A nanobody against a C_GCAxxG_C_C family protein

The target is a C_GCAxxG_C_C family protein, or possibly one domain of it, from Eubacteriales Family XIII Incertae Sedis. Its site combines helices and loops, with nonpolar side chains set among acidic and basic ones.

Target sequence: MKEVTEIPEKTDSKEEEIFNNFGKGICCAAQVFGALAPYCGIDPDQARKIASCFGSGMTCGGTCGCVTGALMAIGCKYGNFKPDQMDQRAVLFDKRKEFLQKFVSRFGSCNCPELLMDYDPGNPQDLEVIKSRKLMLKVCAPMVIAAIETGRSILEE

Starting nanobody (VHH): EVQLVESGGGLVQPGGSLRLSCTTSTSLFRFFIMGWYRQAPGKQRELVASILFVGTTDYADSMKGRFTISRDNARNTVFLEMNNLTTEDTAVYYCNALNIRKRRPEKDYWGQGTQVTVSS

A model of the two together, with the target as the first chain:
Amino acid sequence: MKEVTEIPEKTDSKEEEIFNNFGKGICCAAQVFGALAPYCGIDPDQARKIASCFGSGMTCGGTCGCVTGALMAIGCKYGNFKPDQMDQRAVLFDKRKEFLQKFVSRFGSCNCPELLMDYDPGNPQDLEVIKSRKLMLKVCAPMVIAAIETGRSILEE
Amino acid sequence: EVQLVESGGGLVQPGGSLRLSCTTSTSLFRFFIMGWYRQAPGKQRELVASILFVGTTDYADSMKGRFTISRDNARNTVFLEMNNLTTEDTAVYYCNALNIRKRRPEKDYWGQGTQVTVSS
Repeated sequence: MKEVTEIPEKTDSKEEEIFNNFGKGICCAAQVFGALAPYCGIDPDQARKIASCFGSGMTCGGTCGCVTGALMAIGCKYGNFKPDQMDQRAVLFDKRKEFLQKFVSRFGSCNCPELLMDYDPGNPQDLEVIKSRKLMLKVCAPMVIAAIETGRSILEE
Repeated sequence: EVQLVESGGGLVQPGGSLRLSCTTSTSLFRFFIMGWYRQAPGKQRELVASILFVGTTDYADSMKGRFTISRDNARNTVFLEMNNLTTEDTAVYYCNALNIRKRRPEKDYWGQGTQVTVSS
């Protein structure tokens, strides 16, 4: 059976750092929200804590942690949080739409298993394939970087 | 079925540049590792470069720095920019798509090839 070509990027230190953080238990959602925290006025440690359950599609075939982490940051800056804040909610929804459109246009989906070639990290057999093909490094780490870049751009508008 | 259409080959002088492109119409483009291979006369087909949908790349050692693979997922297109060409780069260049999706047989798809000739 033909194997995925090993793609050792000549040391992109940012992708390797993100991958190393996965190994230290910091999920993609936590890394994205933590990196965006300065741009939405929240402590990075608190951001990572809040995002900590949202990696790996929440292990239920759910939304990519790169997306949920970015949306947490957008909500942190623009979110309505009291009754009748409809103007603020409209701004929030525009920012959410912009992020989702850019992410889906670039990567084709916001669903974790779909982005991982239909391998679900919540399934133990699929997780073995994700690990052996290094998809956390080769797919998820680049998406973390892209989500941070896109999220930052939106937060600075 | 997946069809790959290459373009951009031709005759170029040493030191010159070419840009190859390969387009497919499948909505499943993001599940493919896209790649360029080449085959010089009398030689085996060899990998030049490959790229995942997120932009992660792999290059054969001798091509690194001179050749750049990229992809435009919105247009279902992969490119190979070739710079500082030498006569040793003369070959037929093939676009390749490898499906790595779960529940599908891993199957390569190949273009018909485009000739690149570097001649002084």

Every structure and outcome here comes from a computer model, with no laboratory measurement behind it. Residues are numbered sequentially along each chain, without an antibody numbering scheme. Mutations are always in the binder, and each candidate is compared with the parent sequence, the best design up to that point.

1. What does p.Arg101Lys+p.Asp108Trp do in CDR3? It is predicted to impair binding. Lys101 keeps the salt bridge to target Asp118 but lacks arginine's packing against it, while Trp108 trades a salt bridge with target Lys2 for contact with Val4. Binder Phe53 also loses its contacts with target Leu115, Met117 and Val139, so the cost may extend beyond the mutated loop.

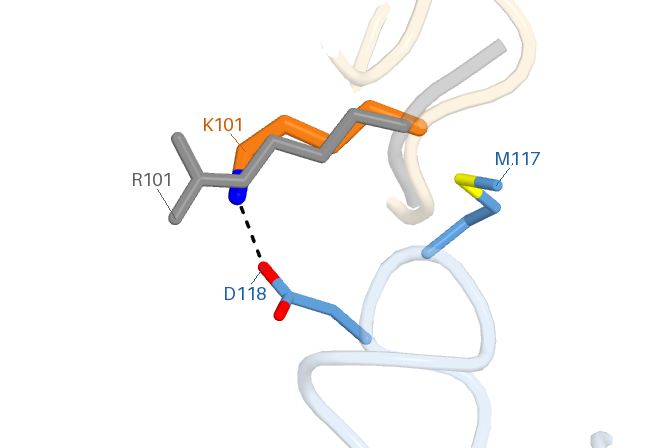
Close-up of p.Arg101Lys, with the old side chain gray, the new one orange, and target Met117 and Asp118 blue. These views use one predicted model apiece and draw its polar contacts as dashes; only those that persist from model to model count as bonds in the text.

2. How does p.Ile33Ser+p.Leu98Trp+p.Glu106Thr fare? Affinity is expected to fall sharply, and the model finds no reliable binding arrangement. In the parent, Ile33 and Leu98 only graze target Thr5 and Lys2 respectively, while Glu106 pairs with target Arg133. Threonine cannot make that salt bridge, and tryptophan may crowd its neighbors, but the causes cannot be separated.

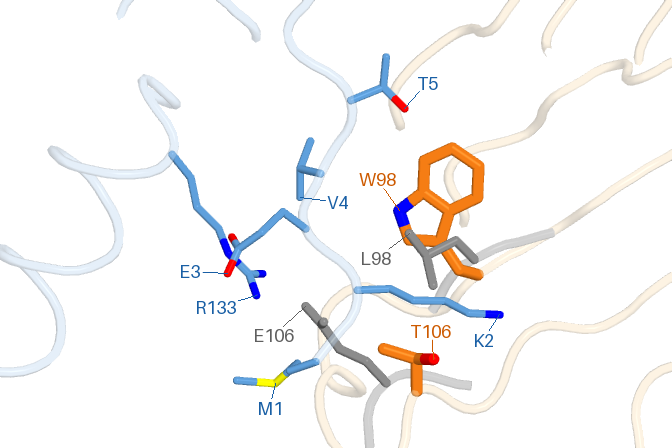
Close-up of p.Glu106Thr+p.Leu98Trp, overlaid on the parent's pose, with target Met1 through Thr5 and Arg133.

3. What follows from p.Phe53Met+p.Ile100Pro? Predicted binding is much poorer, with no dependable placement of the nanobody. The parent's Phe53 rests against target Phe107, Leu115, Met117 and Val139, a nonpolar patch that flexible methionine may cover less well. Ile100 touches target Met117 and forms a backbone hydrogen bond with Arg133, which proline could disturb by constraining the loop.

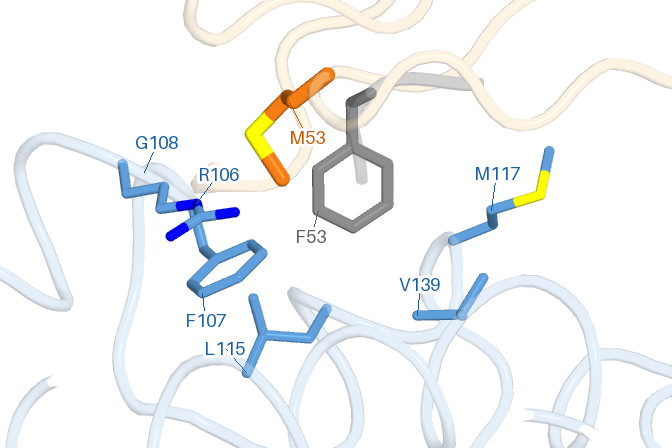
Close-up of p.Phe53Met with target Arg106, Phe107, Gly108, Leu115, Met117 and Val139.

4. What is the effect of p.Thr56Asp+p.Asp58Phe in CDR2? It is expected to reduce affinity greatly, leaving the complex without a trustworthy model. Thr56 originally lies against target Lys138 and hydrogen-bonds to its backbone, whereas Asp58 just skims target Glu6 and Pro8. Aspartate at 56 may be unable to keep that bond, or may be repelled by nearby target glutamates; the bulky Phe58 could also be responsible.

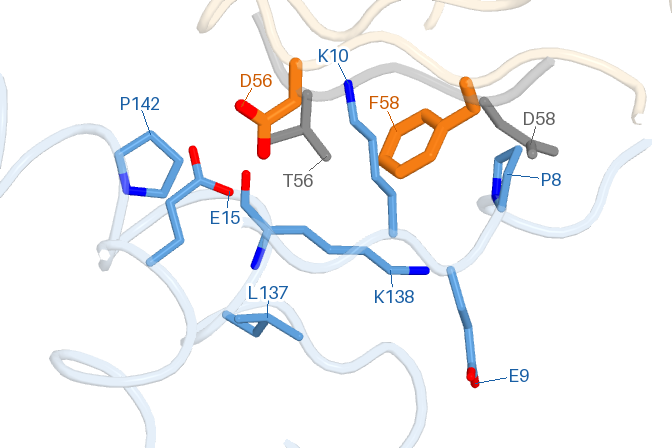
Close-up of p.Asp58Phe+p.Thr56Asp with target Pro8, Glu9, Lys10, Glu15, Leu137, Lys138 and Pro142.

5. And p.Thr57Pro+p.Ile100Pro? This pair is predicted to impair binding. Position 57 loses a faint contact with target Glu9, and Pro100 still meets target Met117 but lacks the backbone bond to Arg133. The nanobody shifts, taking its Phe31 and Phe53 off Met117 and breaking the bond from its Arg30 to target Glu114. The decline is smaller than in candidate 3, suggesting that Pro100 alone does not explain that result.

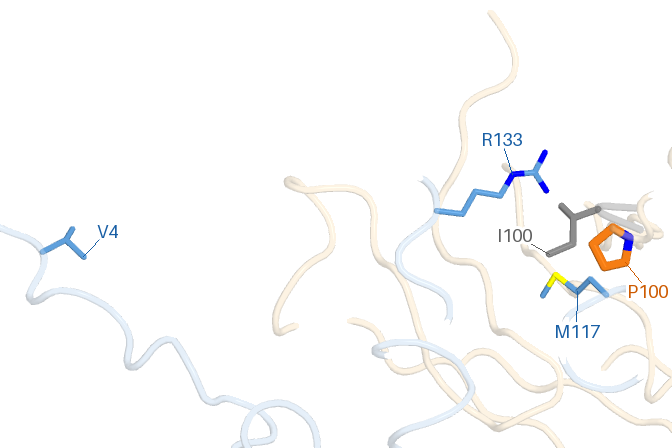
Close-up of p.Ile100Pro with target Val4, Met117 and Arg133.

6. What happens with p.Ile33Leu+p.Arg104Ser? The candidate is expected to enhance affinity and becomes the parent sequence. Ile33 only brushes target Thr5, Leu33 has no lasting partner, and position 104 makes no consistent target contact before or after. The contacts do not explain the gain.

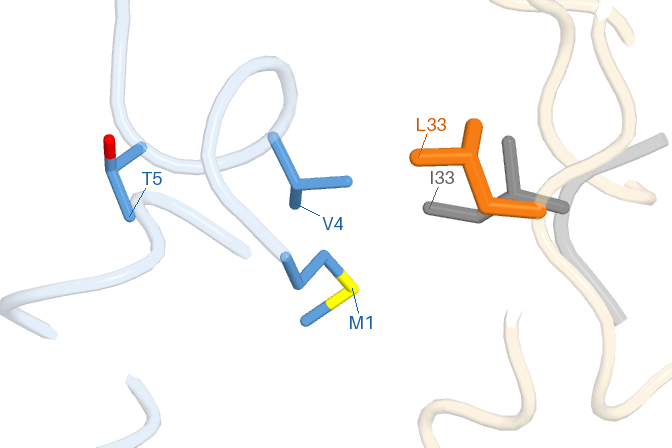
Close-up of p.Ile33Leu with target Met1, Val4 and Thr5.

7. Where does p.Ile100Phe+p.Asp108Asn lead? It is predicted to impair binding, so neither mutation is kept. Phe100 retains isoleucine's contact with target Met117 and makes a backbone hydrogen bond to Arg133 that this parent lacks. Binder Phe31 reaches target Asp118, while position 108 stays unengaged. These apparent gains leave the decline unexplained.

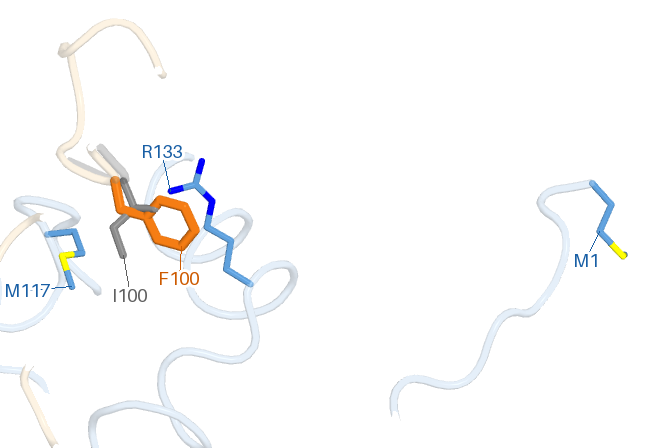
Close-up of p.Ile100Phe with target Met1, Met117 and Arg133.

8. How does p.Arg30Ser+p.Leu33Ala+p.Ile100Phe compare? Binding is predicted to improve, making this the parent sequence. Ser30 gives up arginine's hydrogen bond to the backbone of target Glu114, Ala33 gains contact with target Pro8, and Phe100 extends beyond target Met117 to Tyr119, Arg133 and Leu135. The nanobody repositions, bringing its Phe29 onto target Arg106, Phe107 and Gly108, while its Phe31, Phe53 and Val54 release target Met117, Phe107 and Met143 respectively. Given candidate 7, the benefit probably depends on this new arrangement rather than on Phe100 alone.

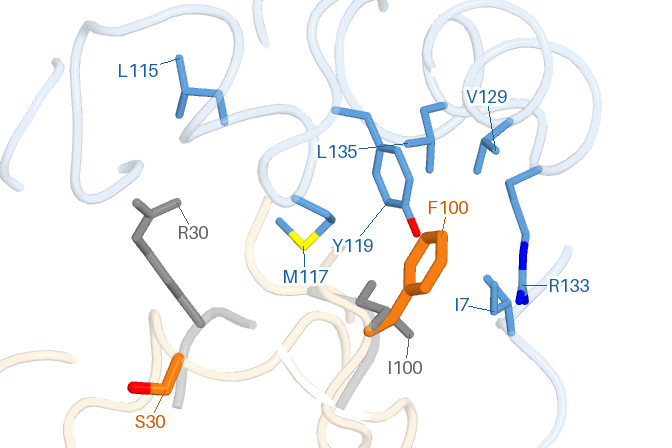
Close-up of p.Ile100Phe+p.Arg30Ser with target Ile7, Leu115, Met117, Tyr119, Val129, Arg133 and Leu135.

9. What comes of p.Phe32Asp+p.Thr56Arg? It is expected to reduce affinity. Phe32 nestles among target Ile7, Met117, Leu135 and Val139, of which Asp32 keeps only Met117. Arg56 replaces threonine's glancing contacts with a salt bridge to target Glu15, a hydrogen bond to the Lys10 backbone, and packing against Thr11 and Lys138. Binder Phe100, however, loses target Tyr119 and Leu135. Putting a charge in the nonpolar pocket plausibly outweighs the polar gains.

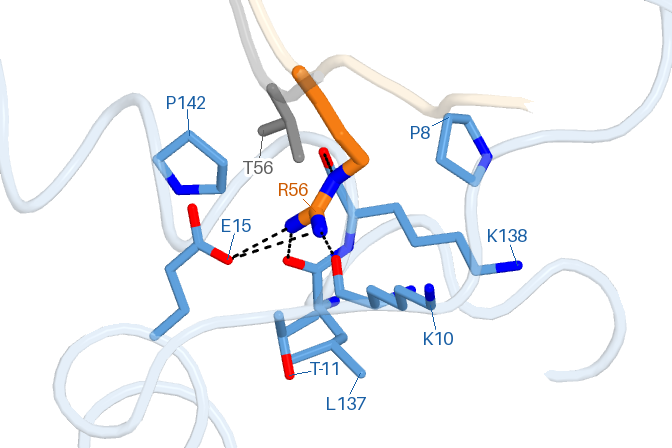
Close-up of p.Thr56Arg with target Pro8, Lys10, Thr11, Glu15, Leu137, Lys138 and Pro142.

10. What does p.Phe29Gly+p.Glu106Asp change? The prediction is impaired binding. Glycine has no side chain to replace the ring lying against target Arg106, Phe107 and Gly108. The shorter Asp106 keeps the salt bridge to target Arg133 but loses the one to Lys2, along with contact with Val4. Either loss could matter, despite new contacts from binder Asp58 and Arg101.

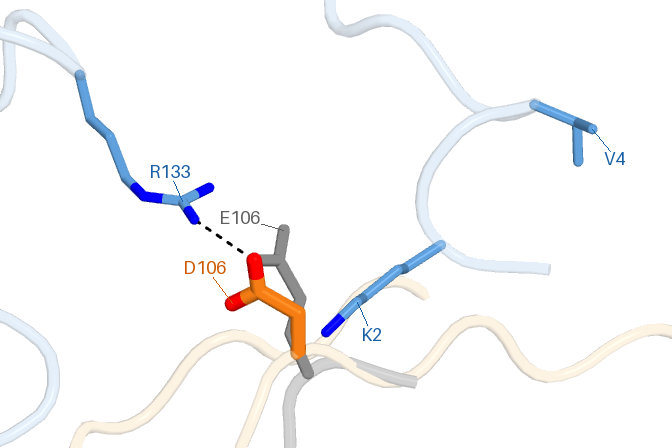
Close-up of p.Glu106Asp with target Lys2, Val4 and Arg133.

11. What about p.Phe29Arg+p.Ala33Leu? Reduced affinity is expected. Arg29 swaps the aromatic packing for a hydrogen bond to the backbone of target Ser105, and Leu33 loses alanine's contact with target Pro8. Binder Phe32 and Phe100 also let go of target Val139 and Leu135 respectively. Leu33 belongs to the gain in candidate 6, so any cost it carries here probably depends on context.

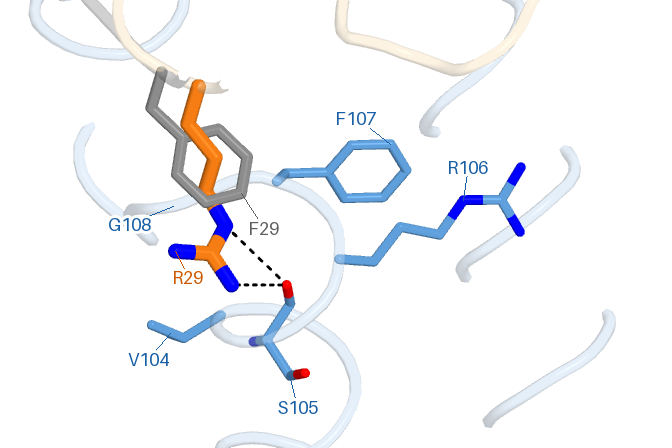
Close-up of p.Phe29Arg with target Val104, Ser105, Arg106, Phe107 and Gly108.

12. How does p.Phe100Leu+p.Asp108Asn turn out? It is predicted to improve binding and takes over as the parent sequence. Leu100 keeps target Met117 and Arg133, exchanges Tyr119 and Leu135 for Ile7, and adds a backbone hydrogen bond to Arg133. Asn108 hydrogen-bonds to target Thr5, where aspartate bonded to the backbone and lay against Val4 and Thr5. Binder Glu106 loses its salt bridge to Arg133. The smaller leucine may seat the loop better, though neither mutation is tested alone.

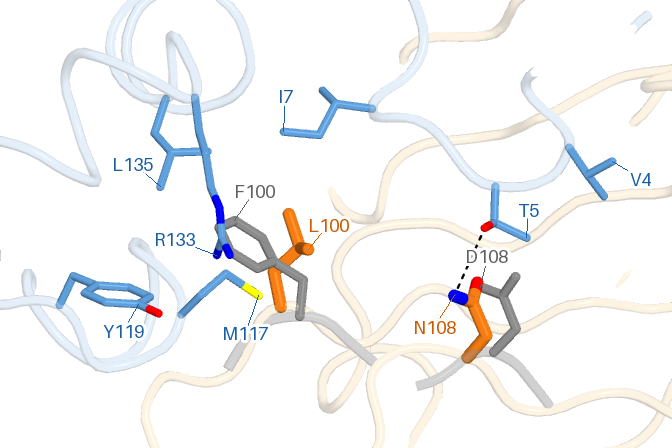
Close-up of p.Phe100Leu+p.Asp108Asn with target Val4, Thr5, Ile7, Met117, Tyr119, Arg133 and Leu135.

13. What results from p.Phe29Gly+p.Asp58Asn? This is expected to reduce affinity. Gly29 again vacates target Arg106, Phe107 and Gly108, while position 58 merely grazes target Pro8 with either residue. Binder Leu100 loses target Ile7, and binder Asn108 its bond to Thr5. Together with candidates 10 and 11, this points to the Phe29 ring as a likely contributor.

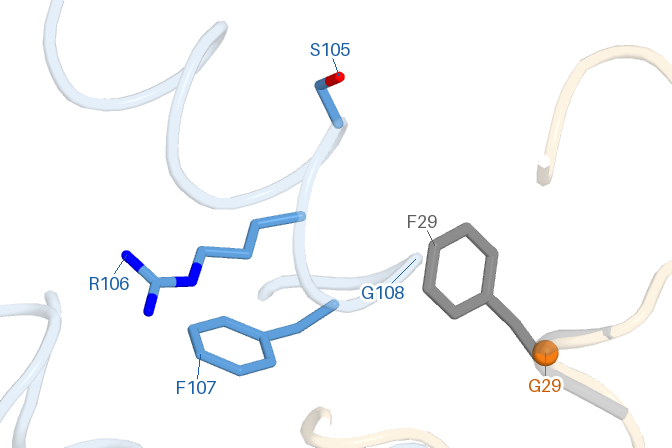
Close-up of p.Phe29Gly with target Ser105, Arg106, Phe107 and Gly108.

14. How does the model treat p.Phe32Asn+p.Ala33Gly+p.Arg101His? It predicts severely impaired binding. Asn32 keeps target Met117 but abandons Ile7, Leu135 and Val139. His101 also keeps only Met117, losing arginine's salt bridge to target Asp118 and hydrogen bond to the Glu114 backbone. Position 33 has no stable partner either way, and binder Tyr37, Leu52 and Asn108 lose contacts near the target's N-terminus. Weakening both a nonpolar and a charged anchor may account for the size of the drop.

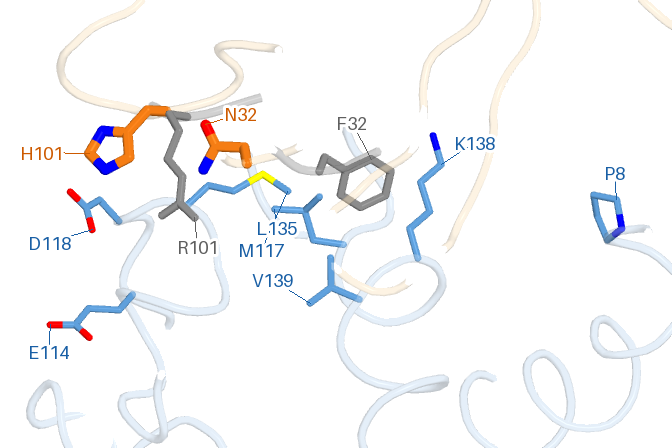
Close-up of p.Phe32Asn+p.Arg101His with target Pro8, Glu114, Met117, Asp118, Leu135, Lys138 and Val139.

15. What does p.Asp58Ser+p.Leu98Gly bring? A large reduction in affinity is expected, with no credible bound arrangement. In the parent, Asp58 only skims target Pro8 and Glu9, and Leu98 target Thr5, Glu6 and Ile7. Such light contacts do not explain the result, although Leu98 might support the shape of CDR3.

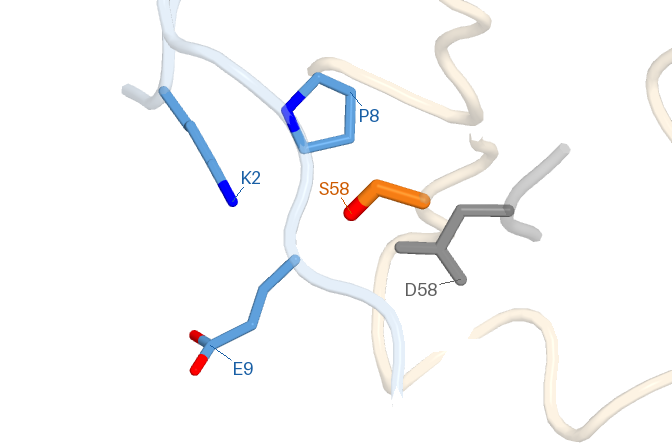
Close-up of p.Asp58Ser with target Lys2, Pro8 and Glu9.

16. What is the outcome of p.Phe53Tyr+p.Val54Ile? It is predicted to impair binding heavily, and the model cannot place the nanobody with confidence. The parent's Phe53 sits against target Leu115, Met117 and Val139, and its Val54 against target Phe107, Val139 and Pro142. The mutations add only a hydroxyl and a methyl group, suggesting that this patch has little tolerance for extra polarity or bulk.

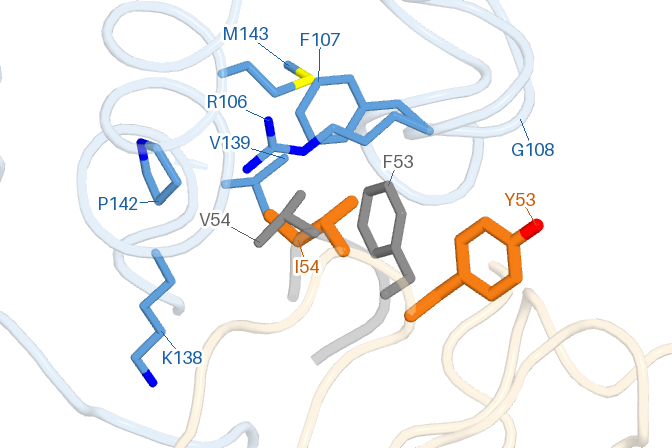
Close-up of p.Val54Ile+p.Phe53Tyr with target Arg106, Phe107, Gly108, Lys138, Val139, Pro142 and Met143.

The best design overall is candidate 12, which differs from the start by p.Arg30Ser+p.Ile33Ala+p.Ile100Leu+p.Arg104Ser+p.Asp108Asn. Its interface is modelled with confidence, and it is predicted to bind far better than the starting nanobody.

Final sequence: EVQLVESGGGLVQPGGSLRLSCTTSTSLFSFFAMGWYRQAPGKQRELVASILFVGTTDYADSMKGRFTISRDNARNTVFLEMNNLTTEDTAVYYCNALNLRKRSPEKNYWGQGTQVTVSS

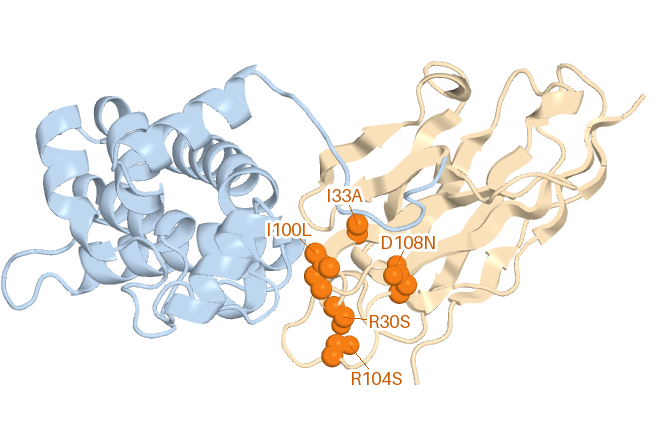
The whole final complex, with the target pale blue, the binder pale orange, and side chains that differ from the start as orange spheres.

What does this target want from a binder? The predictions favor close nonpolar packing around target Met117 and Val139, supplied by binder Phe32, Phe53 and Val54, with Phe29 covering target Arg106 to Gly108. At binder position 100 they favor a medium-sized hydrophobic residue such as leucine, touching target Ile7 and Met117 and bonding through its backbone to Arg133. Long basic side chains suit the acidic edge: binder Arg101 pairs with target Asp118, and binder Lys102, never mutated, with target Asp126. Binder Tyr37 and Asn108 hold target Thr5, and binder Leu52 meets target Pro8 and Lys138.

Because mutations always come in groups, the cautions are inferences. The predictions argue against polar residues at binder position 32, removing the ring at 29, proline at 100, replacing Arg101 or the lightly contacting Leu98, and even conservative changes to the pair at 53 and 54. They favor preserving the nonpolar contacts over trading them for new hydrogen bonds or salt bridges.